Changing an antibody Fv against a bacterial metal-binding protein

The target is a bacterial metal-binding protein: MQNNSANCTCIKCGMILKNDDIGATKKLINRGATEFMCVPCLALHFCVDEELIRKKIEEYRAYGCSLFIADN

The starting Fv, numbered sequentially along each chain: VH: EVQLVQSGAEVKKPGSSVKVSCKASGGKTRYHAYSWVRQAPGQGLEWMGGIMKILDLDNYAQKFQGRVTITADESTSTAYMELSSLRSEDTAVYYCARTPYKAAIQKTISWGQGTLVTVSS VL: NFMLTQPHSVSESPGKTVTISCTRSSGRFNRKSNYWYQQRPGSAPTTVIYRDGKKPSGVPDRFSGSIDSSSNSASLTISGLKTEDEADYYCQSRDGKNGNNVFGGGTKLTVL

Predicted starting complex, target first:
């Protein structure tokens, strides 16, 4: 599944979203989400560093998670 | 309002193990972080470790590494903490705490009532 | 890898204001990762401040939390002190690199 983030913005900070932001919201918050957070805001939500979230995204991608197979 | 109900008090001998449960009245464990915190008589709160399944995190304070195992069972909404090789200084009240992460609006941390574990020879 | 340092005790008269400090030893305080817990004798802790100074339902307006980046510290401020505020107060933060929780040593508040 390809996420097109060109017209999506973060519900917390308004940053223009990329495919990984949308995928991370679906994976970590709700698979059926229609509102999304950027990775920095997800990191704040879970009280962890952004680097930790990005490491998890790469792990999910390596396992073939369909939410992260599209290019950013 | 979410309630966390912990298992009852225990008296243990040195060298044995204890497993304390923490049952939530609702919510899936996947969308919550559980922490285990103990308090020895007259002392402060001491974090032992925690689990956050959504991020595949199971973390332990260095002091307890190798002696503590924290798990969660989604089907029963119950978290567990097992502490092995008990010593007299492990005598404490053990608390579970739970933080929800599912909704965009984050709810406050809930605390269990505490479980007294007494280790005596 | 960091410690949170709180004063061992503070005291103040009813009606006055008290501030309890919590200083992080290394790395910067994340303003979204500061929690304050109140514990009365014989009771489980309860949350009075979470994240960036948010208060759970039922916590009086006279409780507030803040973070000062220049001193790398968090503060719990209680104005209009009441005798019911006498308790132990714990600061807590999360290590963002690994998700570990770190607690301060606690502060005993006496209302004289």
């Amino acid at each position: 599944m390809q996420n097109n983030s060109a017209n999506c913005t973060c519900i917390k900070c308004g940053m223009i979203l990329k495919n990984d932001d949308i995928g991370a919201t679906k994976k970590l918050i709700n698979r059926g989400a229609t509102e999304f957070m950027c990775v920095p805001c997800l990191a704040l939500h879970f009280c962890v560093d952004e680097e930790l979230i990005r490491k998890k995204i790469e792990e999910y991608r390596a396992y073939g998670c369909s939410l992260f197979i599209a290019d950013n | 309002e979410v309630q966390l109900v912990q298992s009852g008090a225990e008296v243990k001998k040195p060298g044995s193990s204890v497993k304390v449960s923490c049952k939530a009245s609702g919510g899936k464990t996947r969308y919550h972080a559980y922490s285990w915190v103990r308090q020895a008589p007259g002392q402060g709160l001491e974090w032992m470790g925690g689990i956050m399944k959504i991020l595949d995190l199971d973390n332990y304070a260095q002091k307890f590494q190798g002696r503590v195992t924290i798990t969660a069972d989604e089907s029963t909404s119950t978290a567990y903490m097992e502490l092995s090789s008990l010593r007299s200084e492990d005598t404490a009240v053990y608390y579970c705490a739970r933080t929800p992460y599912k909704a965009a609006i984050q709810k406050t941390i809930s605390w269990g009532q505490g479980t007294l574990v007494t280790v005596s020879s | 890898n960091f410690m949170l340092t709180q004063p061992h005790s503070v005291s103040e008269s009813p009606g006055k204001t008290v501030t309890i400090s919590c200083t992080r030893s290394s790395g910067r305080f994340n303003r979204k990762s500061n929690y304050w817990y109140q514990q009365r004798p014989g009771s489980a802790p309860t949350t009075v401040i979470y994240r960036d100074g948010k208060k759970p339902s039922g916590v009086p307006d006279r409780f507030s939390g803040s973070i000062d980046s220049s001193s790398n510290s968090a503060s719990l401020t209680i104005s209009g002190l009441k005798t019911e505020d006498e308790a132990d107060y714990y600061c807590q933060s999360r290590d963002g690199k690994n998700g570990n929780n770190v607690f301060g040593g606690g502060t005993k508040l006496t209302v004289l």

All structures and binding effects here are computed, so however plausible they look, none has been measured.

The first mutant is heavy-chain M52D/I54Y/L55F. All three original residues rest on target F46, with I54 and L55 also touching target L28. L55 further reaches target I53 and makes a backbone hydrogen bond to target K56. Computed binding goes down sharply, and no reliable pose emerges. A charge and two bulky rings probably suit this hydrophobic patch poorly, though their effects cannot be separated.

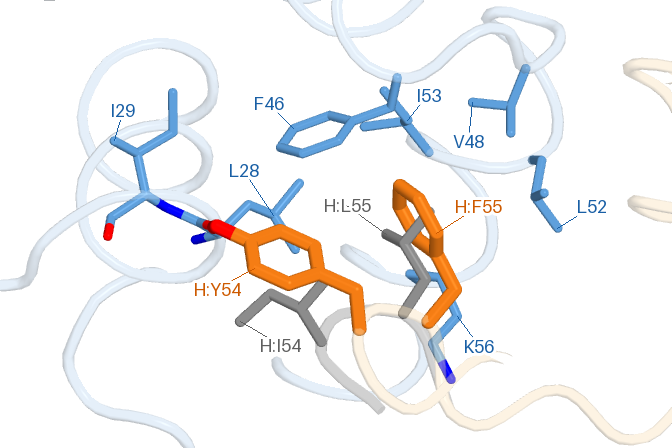
Heavy-chain L55F/I54Y, with old side chains in gray, new ones in orange and target residues, including L28, F46 and I53, in blue. In every panel, a dashed line is a polar contact in that particular model; the text goes by what most predictions agree on, which may be fewer bonds.

Next, heavy-chain I54Y/D56Y is paired with light-chain G99M. I54 lies against target L28 and F46, while D56 only grazes target K56 and Y60, and G99 grazes target V48. Predicted binding is greatly reduced, and the Fv cannot be placed with confidence. I54Y is shared with the previous mutant, which makes it a suspect, but removing an acid near target K56 could also matter.

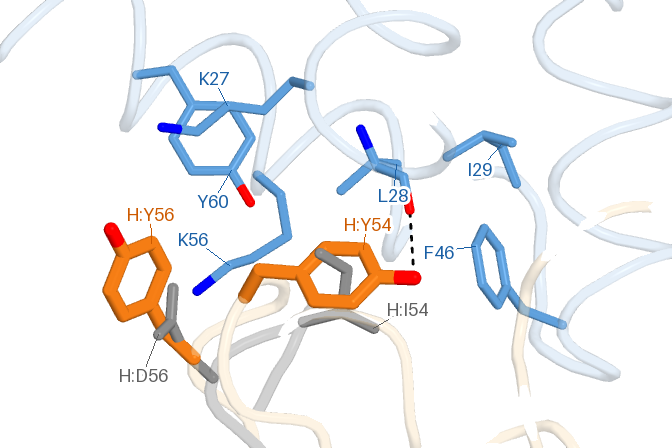
Heavy-chain I54Y/D56Y beside target L28, F46, K56 and Y60.

Light-chain N30Y/K32T/G99K alters two neighbors of target L44, which K32 packs against and N30 brushes, along with the glycine near target V48. This is predicted to destabilize the complex. Y30 now packs against L44, but T32 hardly reaches it and K99 finds no lasting partner. The pose shifts, breaking the backbone hydrogen bonds from heavy-chain L55 to target K56 and from light-chain G96 to target D49, and light-chain S33 slips off target C47. Those losses likely outweigh the new packing.

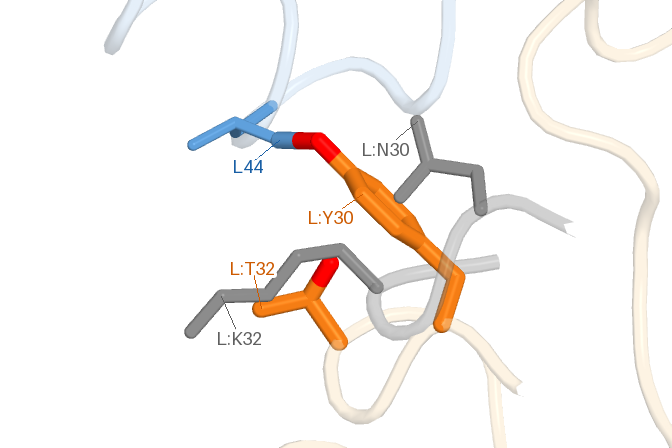
Light-chain N30Y/K32T around target L44.

Heavy-chain R30T/L55Y/A103Y replaces an arginine with no regular contact, the leucine on target L28, F46 and I53, and an alanine just touching target H45. Computed binding falls a long way, leaving no trustworthy pose. L55 has the most contacts to lose, so a poorly fitting tyrosine there is a reasonable guess.

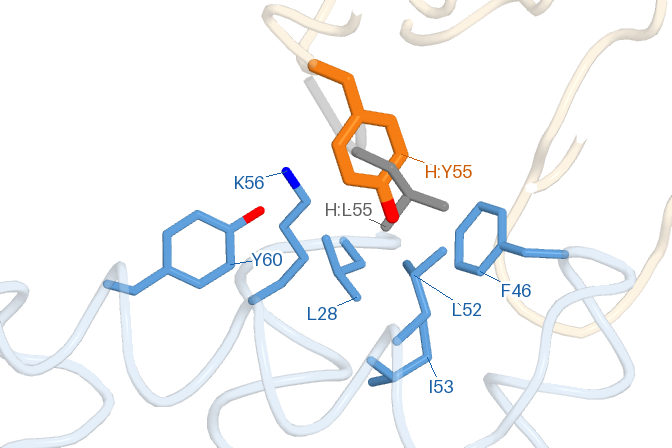
Heavy-chain L55Y, laid onto the earlier design's pose, with target L28, F46 and I53.

Heavy-chain Y31T comes with light-chain K32E. The tyrosine skims target I29, and the lysine lies on target L44. Predicted binding is essentially unchanged, so the starting Fv remains the working design. T31 has no consistent contact, while E32 still packs against L44. That contact probably depends more on the side chain's carbon stem than on its charge.

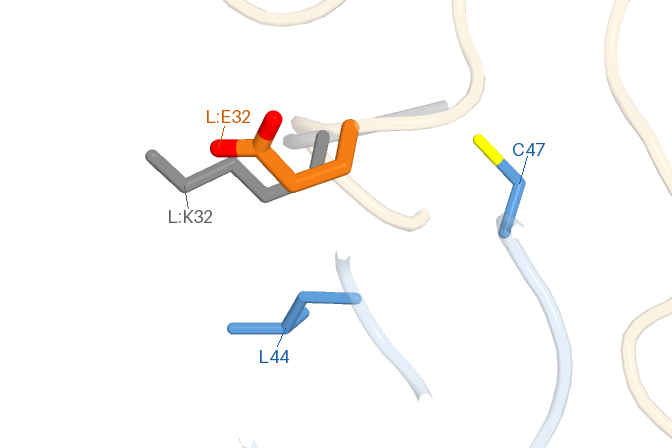
Light-chain K32E next to target L44 and C47.

Now take heavy-chain Y101F with light-chain G99T. Y101 packs against target H45 and F46 and makes a backbone hydrogen bond to H45, while G99 lightly touches target V48. Computed binding goes down. F101 keeps the hydrogen bond and F46 but no longer packs against H45, and T99 still only grazes V48. On target C47, light-chain R51 takes over from light-chain S33. Leaving H45 less covered may be the cost, although the threonine could also constrain its loop.

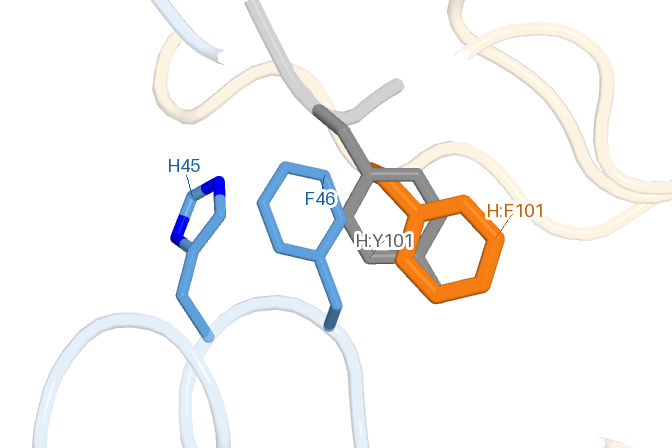
Heavy-chain Y101F with target H45 and F46.

Heavy-chain L55V/Q106H is combined with light-chain S33F. L55 sits in the target's L28, F46 and I53 patch, Q106 brushes target H45, and S33 rests on target C47. The set is predicted to destabilize the complex severely, and its pose is uncertain. Valine is hydrophobic but may be too short here, and phenylalanine could be too large for the serine's place.

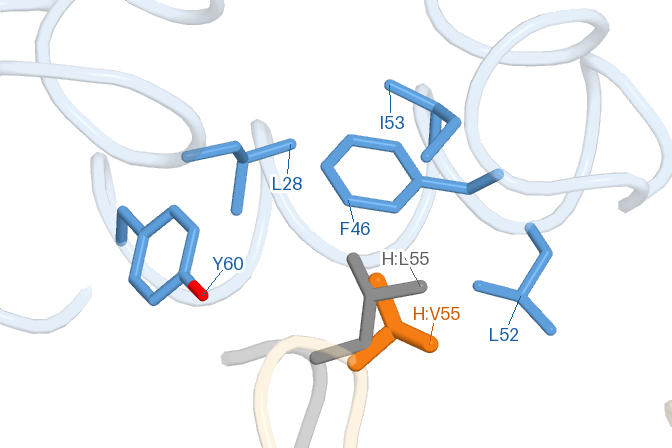
Heavy-chain L55V facing target L28, F46 and I53.

Another mutant joins heavy-chain R30W/L55W to light-chain K32M. R30 has no steady partner, L55 occupies the patch around target F46, and K32 leans on target L44. Predicted binding is much reduced, with no dependable pose to inspect. If tryptophan is responsible, the patch presumably needs a particular shape as well as a greasy surface.

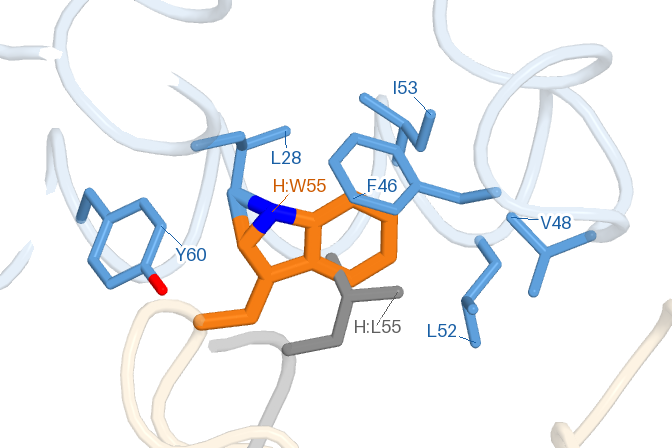
Heavy-chain L55W among target L28, F46, V48 and I53.

Heavy-chain Q106P goes in with light-chain G96F. Q106 is at the fringe of target H45, and G96 shares a backbone-to-backbone hydrogen bond with target D49. Computed binding goes up, and this becomes the working design. F96 keeps that bond and lays its ring across target L44, C47 and V48. P106 makes no lasting contact, but heavy-chain K107 gains a hydrogen bond to target H45 and heavy-chain L55 reaches V48, while light-chain S33 loosens from C47. The ring's added hydrophobic packing is the likeliest reason, though proline may help by shaping its loop.

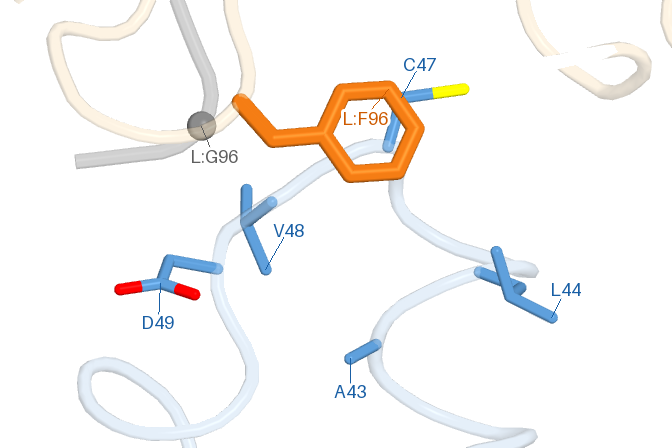
Light-chain G96F with target L44, C47, V48 and D49.

On that background comes light-chain N30V/R94S/N101D. R94 packs against target C47 and hydrogen-bonds to its backbone, N30 grazes target L44, and N101 has no regular contact. Predicted binding is reduced. S94 scarcely reaches C47, V30 and D101 add no contacts, and heavy-chain K107 lets go of target H45. Serine is probably too short to do the arginine's job.

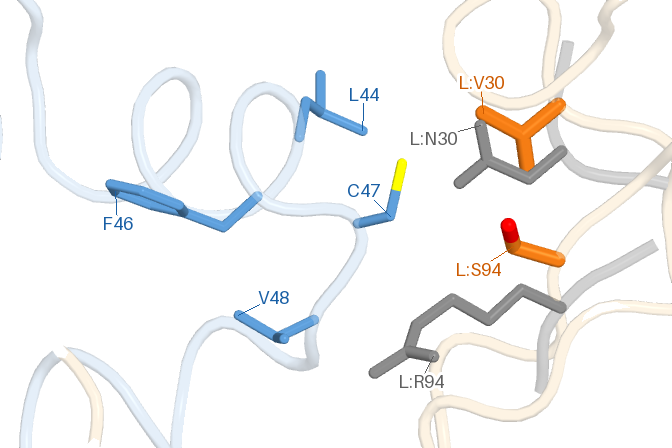
Light-chain R94S/N30V near target L44, F46, C47 and V48.

Heavy-chain L55N/Y101F is tried with light-chain S33Y. L55 by now touches target L28, F46, V48, L52 and I53, Y101 covers target H45 and F46, and S33 just brushes target C47. Computed binding drops steeply, and no clear pose is found. Asparagine is close to leucine in size, but burying its polar amide among these residues would likely be costly. The other changes may contribute too.

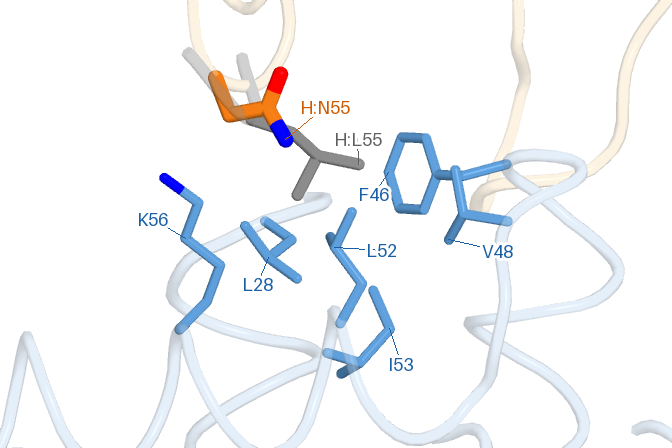
Heavy-chain L55N, laid onto the earlier design's pose, with target L28, F46, V48, L52 and I53.

Heavy-chain Y101F/A103F is then paired with light-chain K32E. Y101 sits on target H45 and F46, A103 makes glancing contact with target I29 and H45, and K32 lies against target L44. The combination is predicted to stabilize the complex, and all three changes enter the working design. F103 spreads over target I11, T25, I29, M37 and H45. F101 keeps F46 and its backbone bond to H45, while E32 only skims target K12, L44 and C47. Heavy-chain M52 moves from target F46 to V48, and hydrogen bonds are lost from heavy-chain K107 to H45 and from light-chain R51 to the L44 backbone. Earlier mutants containing Y101F or K32E brought no gain, so F103 filling a mostly nonpolar patch is the probable cause, although it is never tested alone.

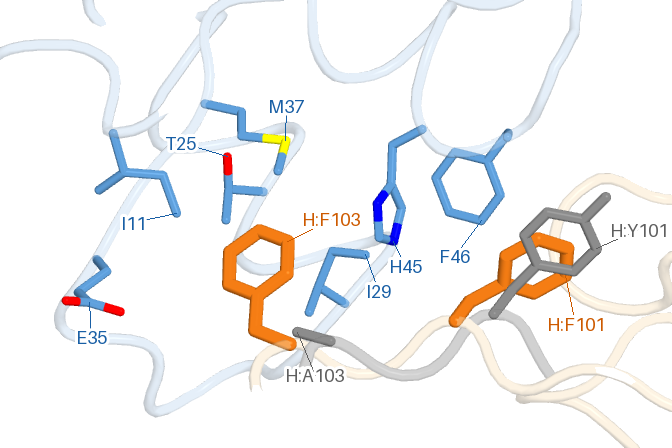
Heavy-chain A103F/Y101F with target I11, T25, I29, M37, H45 and F46.

Heavy-chain Y31E/K107P comes with light-chain D52A. Y31 brushes target L28 and I29, K107 packs against target H45, and D52 has no consistent contact. Predicted binding is improved, and these changes are carried forward. None of the new residues touches the target steadily, though heavy-chain M52 regains target F46 and light-chain E32 settles onto target L44. The contacts do not really explain the gain, which may come indirectly from loop shape or charge.

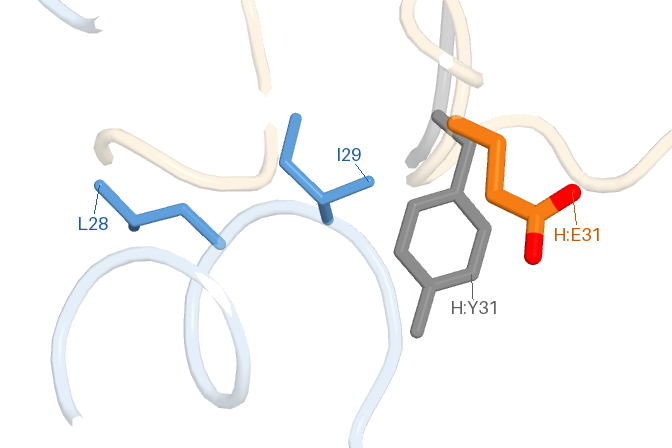
Heavy-chain Y31E near target L28 and I29.

Heavy-chain I54L/A104Y changes the isoleucine on target L28 and F46 and an alanine with no lasting contact. Computed binding goes down. L54 keeps both partners and Y104 hydrogen-bonds to target E35, but heavy-chain M52 loses target V48 and heavy-chain F103 loses target H45. The new polar bond apparently does not pay for the packing disturbed nearby.

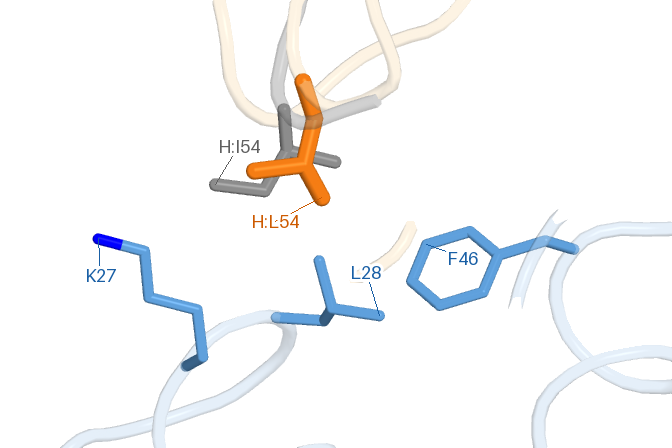
Heavy-chain I54L beside target K27, L28 and F46.

Heavy-chain M52F/L55D is combined with light-chain E32S. M52 touches target F46 and V48, L55 spans the hydrophobic patch that includes them, and E32 rests on target L44. Predicted binding is drastically reduced, and the pose is unresolved. Putting a carboxylate in leucine's nonpolar surroundings is the most plausible problem, though it is not isolated.

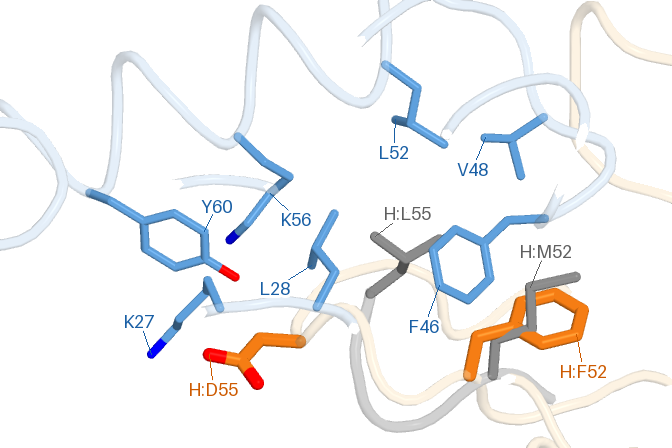
Heavy-chain L55D/M52F with target L28, F46, V48 and L52.

The best design overall therefore carries heavy-chain Y31E/Y101F/A103F/Q106P/K107P and light-chain K32E/D52A/G96F. Its predicted binding is far better than that of the starting Fv, and its interface is modelled with confidence.

Its sequence is: VH: EVQLVQSGAEVKKPGSSVKVSCKASGGKTREHAYSWVRQAPGQGLEWMGGIMKILDLDNYAQKFQGRVTITADESTSTAYMELSSLRSEDTAVYYCARTPFKFAIPPTISWGQGTLVTVSS VL: NFMLTQPHSVSESPGKTVTISCTRSSGRFNRESNYWYQQRPGSAPTTVIYRAGKKPSGVPDRFSGSIDSSSNSASLTISGLKTEDEADYYCQSRDFKNGNNVFGGGTKLTVL

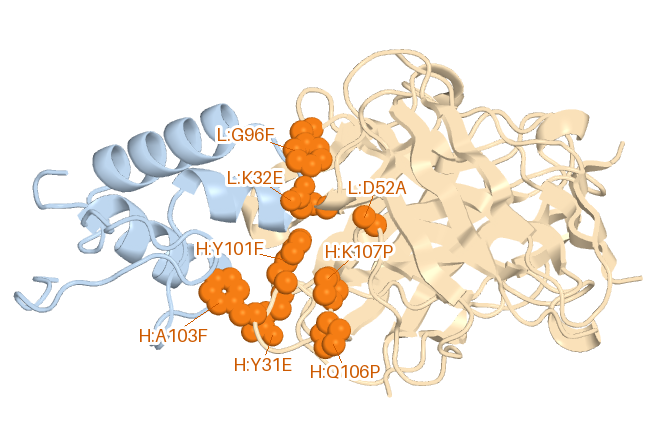
The whole final complex, with the target in pale blue, the binder in pale orange and side chains that differ from the start as orange spheres.

For this target, the predictions favor aliphatic side chains around F46, supplied by heavy-chain M52, I54 and L55, with heavy-chain L57 on target L52 and heavy-chain D56 forming a salt bridge to target K56. They also favor phenylalanine where a small residue leaves nonpolar surface unused: heavy-chain 103 over target I11, I29 and M37, and light-chain 96 over target L44, C47 and V48. Hydrogen bonds involving backbone complete the interface, from the aromatic heavy-chain 101 and light-chain R51 to target H45, from the long light-chain R94 to target C47, and from light-chain 96 to target D49. Light-chain 32 appears to accept either charge.

The predictions argue most strongly against replacing heavy-chain L55, since every mutant with a larger, smaller, polar or charged residue there does far worse. They also disfavor mutants with tyrosine at heavy-chain 54, an aromatic at light-chain 33 or serine at light-chain 94. Each of these changes comes with others, so the individual preferences remain inferences, but added contacts look most useful when the packing around target F46 and the bond to target D49 survive.